# Reshaping a minibinder for a STAS domain

The target is a STAS domain-containing protein from Streptomycetaceae.

Target sequence: MATTVTLDGELDLLTTARTTGLLAAAALTTSDIVVDLRSVTFMDATGLGPLVRTACQMGRRGGRVTLVVTDPWLERVLRLARLTDLFTVVRQCGDADTYCPRHA

Starting binder: MSELVEELKALRKNSKHYEEYKRASREAFEALVAAAEGPPNPERAEKILRQMARLQRKFIKYFAKKIKREQ

The two are predicted to dock like this:
Amino acid sequence: MATTVTLDGELDLLTTARTTGLLAAAALTTSDIVVDLRSVTFMDATGLGPLVRTACQMGRRGGRVTLVVTDPWLERVLRLARLTDLFTVVRQCGDADTYCPRHA
Amino acid sequence: MSELVEELKALRKNSKHYEEYKRASREAFEALVAAAEGPPNPERAEKILRQMARLQRKFIKYFAKKIKREQ
Repeated sequence: MATTVTLDGELDLLTTARTTGLLAAAALTTSDIVVDLRSVTFMDATGLGPLVRTACQMGRRGGRVTLVVTDPWLERVLRLARLTDLFTVVRQCGDADTYCPRHA
Repeated sequence: MSELVEELKALRKNSKHYEEYKRASREAFEALVAAAEGPPNPERAEKILRQMARLQRKFIKYFAKKIKREQ
């Protein structure tokens, strides 16, 4: 059973403790976490950090972190950083999820 | 409360400079990621994030100083 964490607004230095806490709480109940980023308006390195660390943690348990992303910039950063191996990236929560990166 | 936290709070309240900060941050992050070397692994990801965090602190201080000059 997957747990969904929905984030919104800015993911930065001011919110990183809250984001970390939400992900840690989800990790207590599952190894399969869905993070919905569609309402996030800005993310920087301090916002991305907790996501990367949680993905590594879930991977060690044989689980995964799935990111729901529609922001073209965020999709590009994930692809350029080669973080698509750490996350499953989809454009929608639901039955027919599709991610079509231009480059690996 | 750290000085950097207060600087970021002040920056978020000034829409003109905050938009400039966000744009500069996005551009720098893309450039840093595009220039990164090595195999795709968690250690590389943490290194990229540490490098960007250092740049972000510089951006926050730079734009916070601009706001103070206008006040």

All structures and binding changes here are computed predictions, not laboratory measurements.

## Binder helices 3 and 1

Trial 1. What does P42V+Q56D, in helix 3, do to the starting binder?

Result: Predicted affinity increases, making this the current lead. V42 keeps proline's contact with target C56 and adds target L86, plausibly extending the hydrophobic packing. Binder Q56 rested against target D44, whereas D56 puts like charges close together, normally a cost. Neither substitution is tested alone.

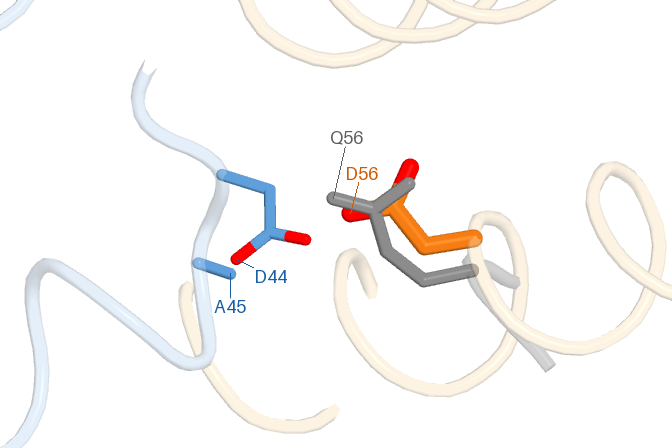
Q56D near target D44 and A45, with the old side chain gray, the new one orange and target residues blue. Each close-up shows one of several predicted models, with close polar atoms joined by dashes; the description keeps to bonds found in a majority of the models.

Trial 2. Can tyrosine stand in for arginine in helix 1, as R12Y?

Result: The binder is much less likely to bind, by the model, which cannot place it reliably. R12 forms salt bridges with target E10 and D12 and lies against target L14. Uncharged tyrosine cannot make those bridges, a likely explanation.

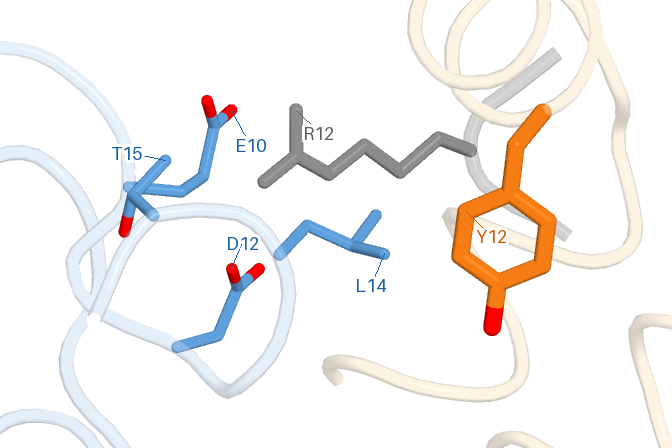
R12Y with target E10, D12 and L14.

Trial 3. How do the aromatic rings of L4Y+L49F+M52Y fare in helices 1 and 3?

Result: They are predicted to destabilize the complex greatly. Y4 adds a hydrogen bond to target T46, and Y52 reaches target D44 as well as A45. However, F49 retains only L48 of leucine's target partners A45, L48 and V52. Rigid rings may fit this surface poorly, though no single substitution can be blamed.

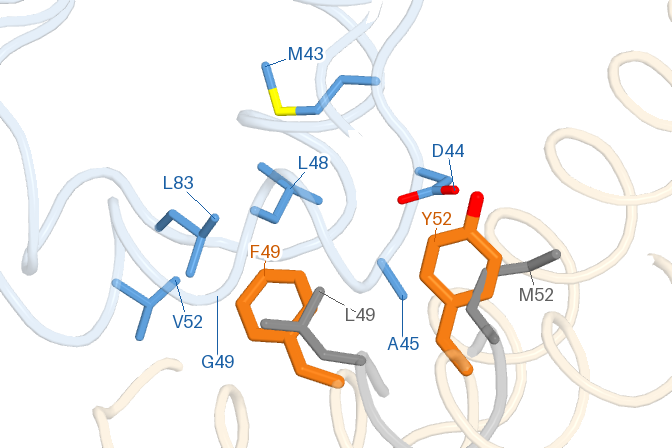
L49F and M52Y with target D44, A45, L48 and V52.

Trial 4. What follows from R12I+A53L, which puts branched hydrophobic residues in helices 1 and 3?

Result: Predicted affinity falls steeply. I12 loses arginine's salt bridges and finds no lasting partner, while L53, like alanine, only grazes target A45 and T46. Helix 1 rearranges its contacts, with binder K9 now pairing with target D12, apparently too little compensation.

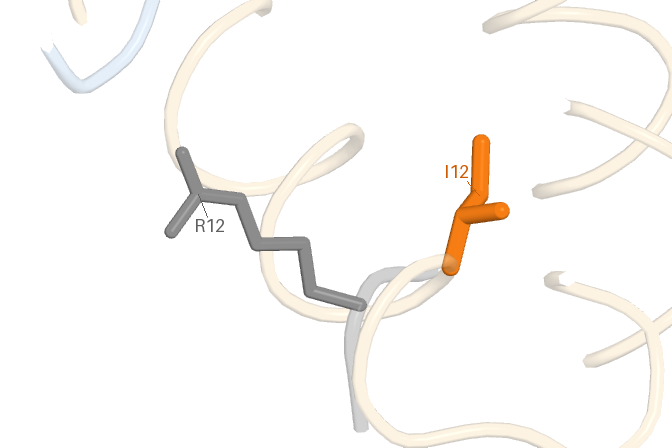
R12I, with the old binder laid onto the new pose and no target residue close enough to draw.

## Binder helix 2 and its neighbors

Trial 5. What happens with the smaller side chains of Y21L+V42G, in helices 2 and 3?

Result: The pair is predicted to destabilize the complex. Y21 packed against target F42 and hydrogen-bonded to target D44, while V42 touched target C56 and L86. Neither replacement holds a stable contact, so either loss could matter.

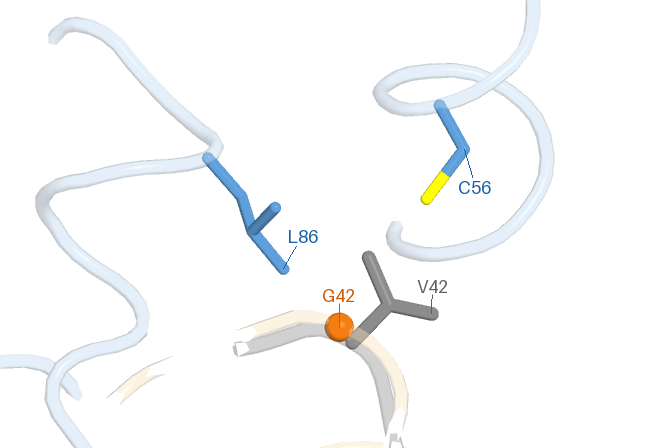
V42G with target C56 and L86.

Trial 6. Does the slight added bulk of V5I+V33L, in helices 1 and 2, matter?

Result: Predicted affinity is essentially unchanged, and the current lead stays. I5 meets target L13 and L14 just as valine did. L33 adds target V77 to L80 and A81, with no evident benefit.

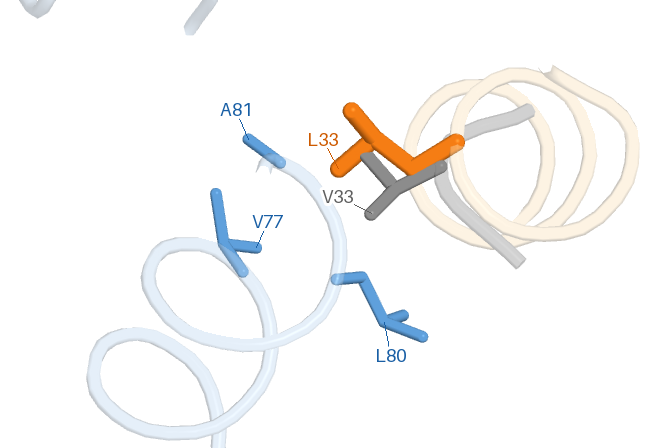
V33L with target V77, L80 and A81.

Trial 7. And S25N+V33L, both in helix 2?

Result: By the model, this variant is less likely to bind. L33 makes the same contacts as in trial 6, so suspicion falls on N25. It still touches target F42, as serine did, but its larger polar group may sit less comfortably there.

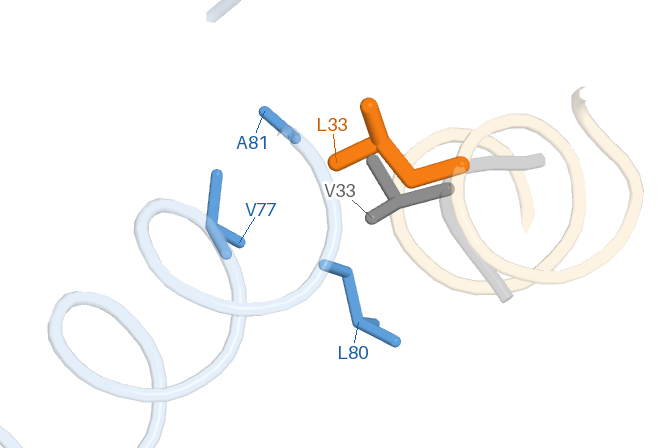
V33L beside target V77, L80 and A81.

Trial 8. What does R26K, exchanging positive residues in helix 2, change?

Result: The complex is predicted to be about as stable, and the substitution is not kept. Lysine preserves the packing against target F42 and W73 but loses a salt bridge to target D71 and a backbone hydrogen bond to W73. Both appear dispensable.

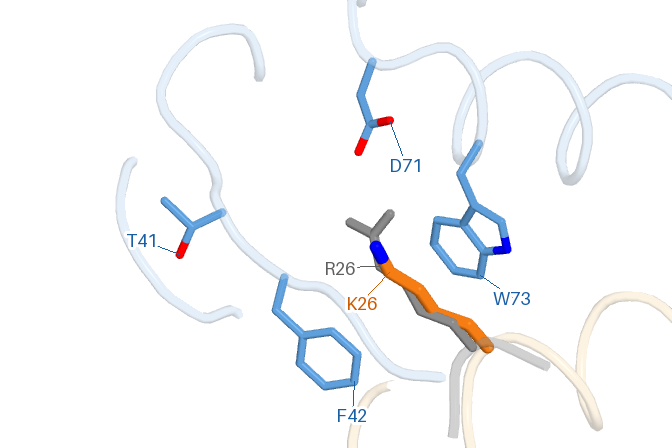
R26K with target F42, D71 and W73.

Trial 9. How does R44N, removing a charge from helix 3, turn out?

Result: Predicted affinity holds level, leaving the current lead in place. R44 hydrogen-bonded to the backbone of target A81, while N44 has no consistent partner. That bond seems to contribute little overall.

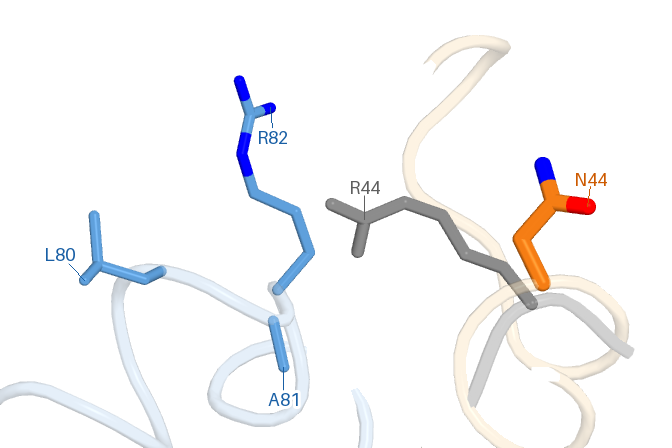
R44N with target L80, A81 and R82.

Trial 10. What comes of Y21F+V33I+L49W, spanning helices 2 and 3?

Result: Predicted affinity decreases. F21 stays on target F42 but lacks the hydroxyl that bonded to target D44. I33 adds target V77. W49 hydrogen-bonds to the backbone of target A45 and trades target V52 for G49. The lost hydroxyl or the bulky ring could be responsible.

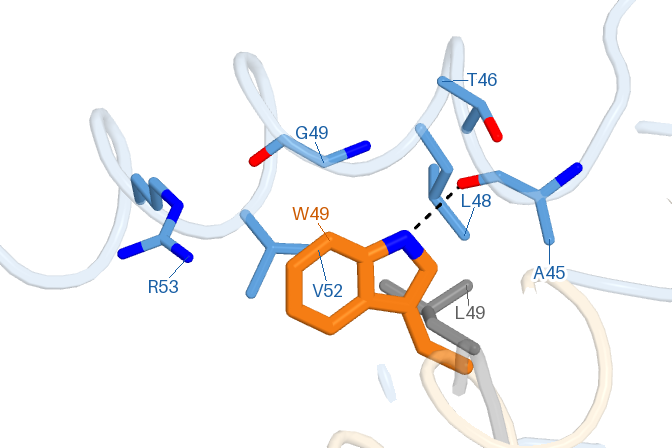
L49W with target A45, L48, G49 and V52.

Trial 11. What if K22D reverses a charge in helix 2?

Result: Binding becomes far less likely, by the model, and no dependable pose emerges. Lysine's long side chain lay against target F42. Aspartate is short and brings negative charge to the region around target D44, and either feature may hurt.

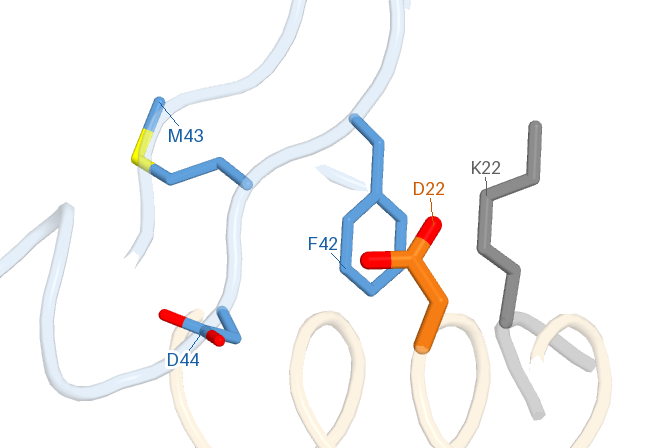
K22D laid onto the earlier design's pose, with target F42, M43 and D44.

Trial 12. How does R12E+Y21I+E30L, across helices 1 and 2, compare?

Result: It is predicted to destabilize the complex severely, leaving the binder's position uncertain. The substitutions remove the groups that bonded R12 to target E10 and D12, Y21 to target D44, and E30 to target R76. E12 may also be repelled by arginine's former partners, but the effects cannot be separated.

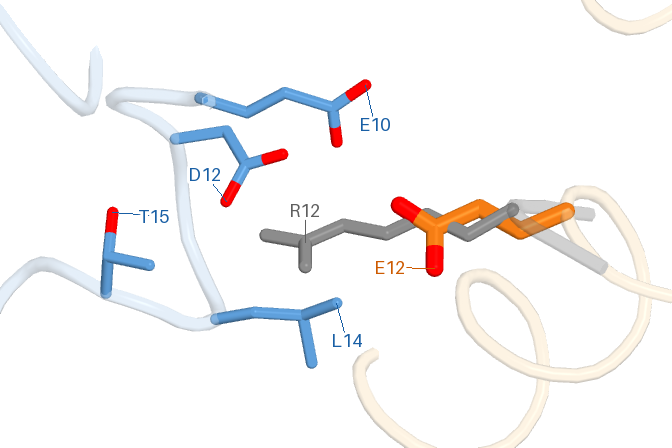
R12E with target E10, D12 and L14.

Trial 13. What about the conservative pair K22R+S25A in helix 2?

Result: Predicted affinity drops sharply. R22 still rests on target F42, while A25 only brushes the ring that serine packed against. These modest contact changes do not explain so large a fall.

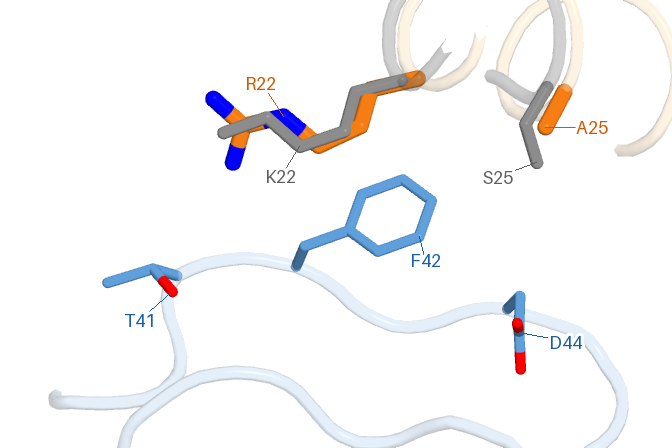
K22R and S25A with target T41, F42 and D44.

## Helix 3 and adjoining parts of the binder

Trial 14. What is the effect of R26K+V33A+A53I, in helices 2 and 3?

Result: The combination is predicted to stabilize the complex and becomes the current lead. K26 gives up the salt bridge to target D71, and A33 still contacts target L80 and A81. I53 packs against target A45 and T46, which alanine scarcely reached. Since R26K alone was neutral, the added packing is a plausible cause, though V33A may contribute.

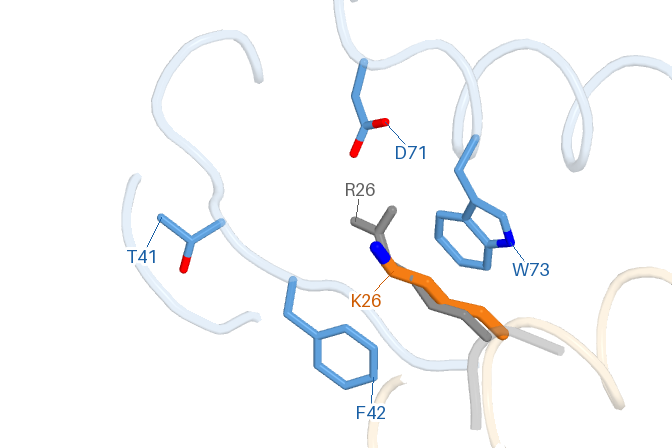
R26K beside target F42, D71 and W73.

Trial 15. What does shortening a helix 3 side chain with M52A do?

Result: The binder is more likely to bind, by the model, and this variant becomes the current lead. Methionine packed against target A45, which alanine hardly touches. The contacts do not explain the gain, but less bulk may let the helix settle more comfortably.

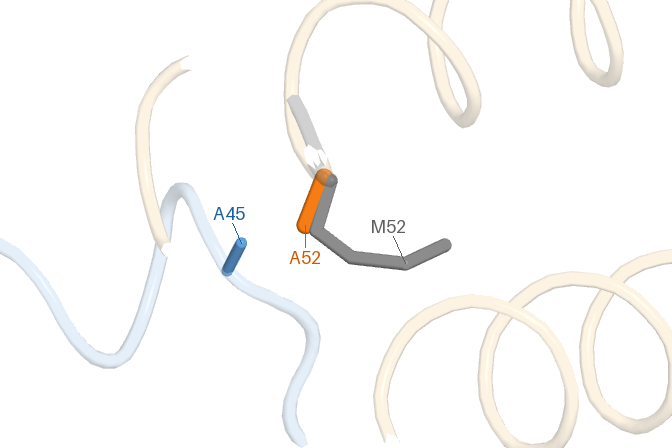
M52A with target A45.

Trial 16. How does R12N+K22I+P40W fare, altering helices 1 and 2 and the loop before helix 3?

Result: There is a large decrease in predicted affinity. W40 adds target D85 and L86 to proline's contact with R82, and I22 remains on target F42. N12 loses both salt bridges and only skims target L14, a likely contributor given trial 2.

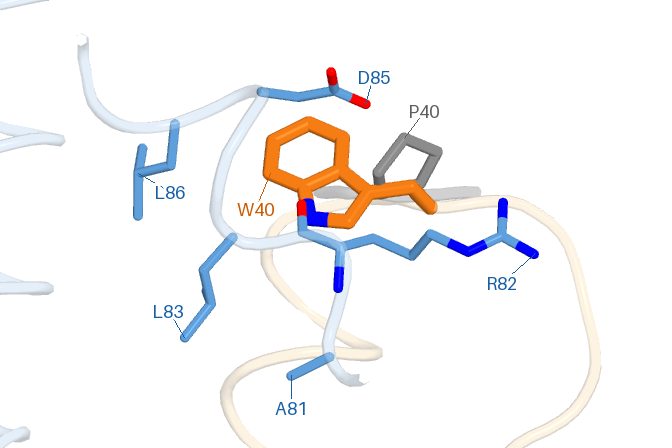
P40W with target R82, D85 and L86.

## What this target wants from a binder

The best design overall comes from trial 15 and carries R26K+V33A+P42V+M52A+A53I+Q56D. Its modelled interface is confident, and it is predicted to be much more likely to bind than the starting binder.

Final binder: MSELVEELKALRKNSKHYEEYKRASKEAFEALAAAAEGPPNVERAEKILRQAIRLDRKFIKYFAKKIKREQ

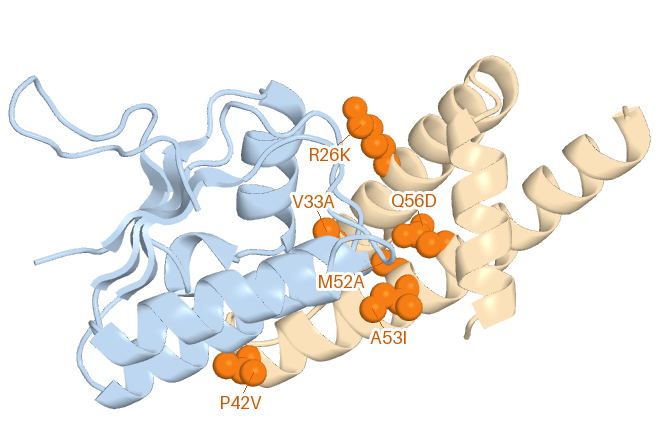
The whole final complex, with the target pale blue, the binder pale orange and side chains that differ from the start as orange spheres.

The predictions favor keeping binder R12 against target E10 and D12, since every variant replacing it fares much worse. Around target F42 they favor binder K22, S25 and Y21, whose hydroxyl also reaches target D44. Only position 22 of these three is tested alone.

Hydrophobic packing supplies much of the remaining interface. Binder L4, V5 and L8 cover target L13 and L14, binder F29 and L49 meet target A45 and L48, and binder V42 touches target C56. Near target A45, the predictions favor a small residue at binder position 52 and, less certainly, isoleucine at 53. Binder positions 26, 33 and 44 appear more tolerant.

The models argue against removing the positive charge at binder position 12, placing an acid at 22 and, on evidence from combined substitutions, putting aromatic rings at 49 or 52. Extra contacts alone do not reliably raise predicted affinity.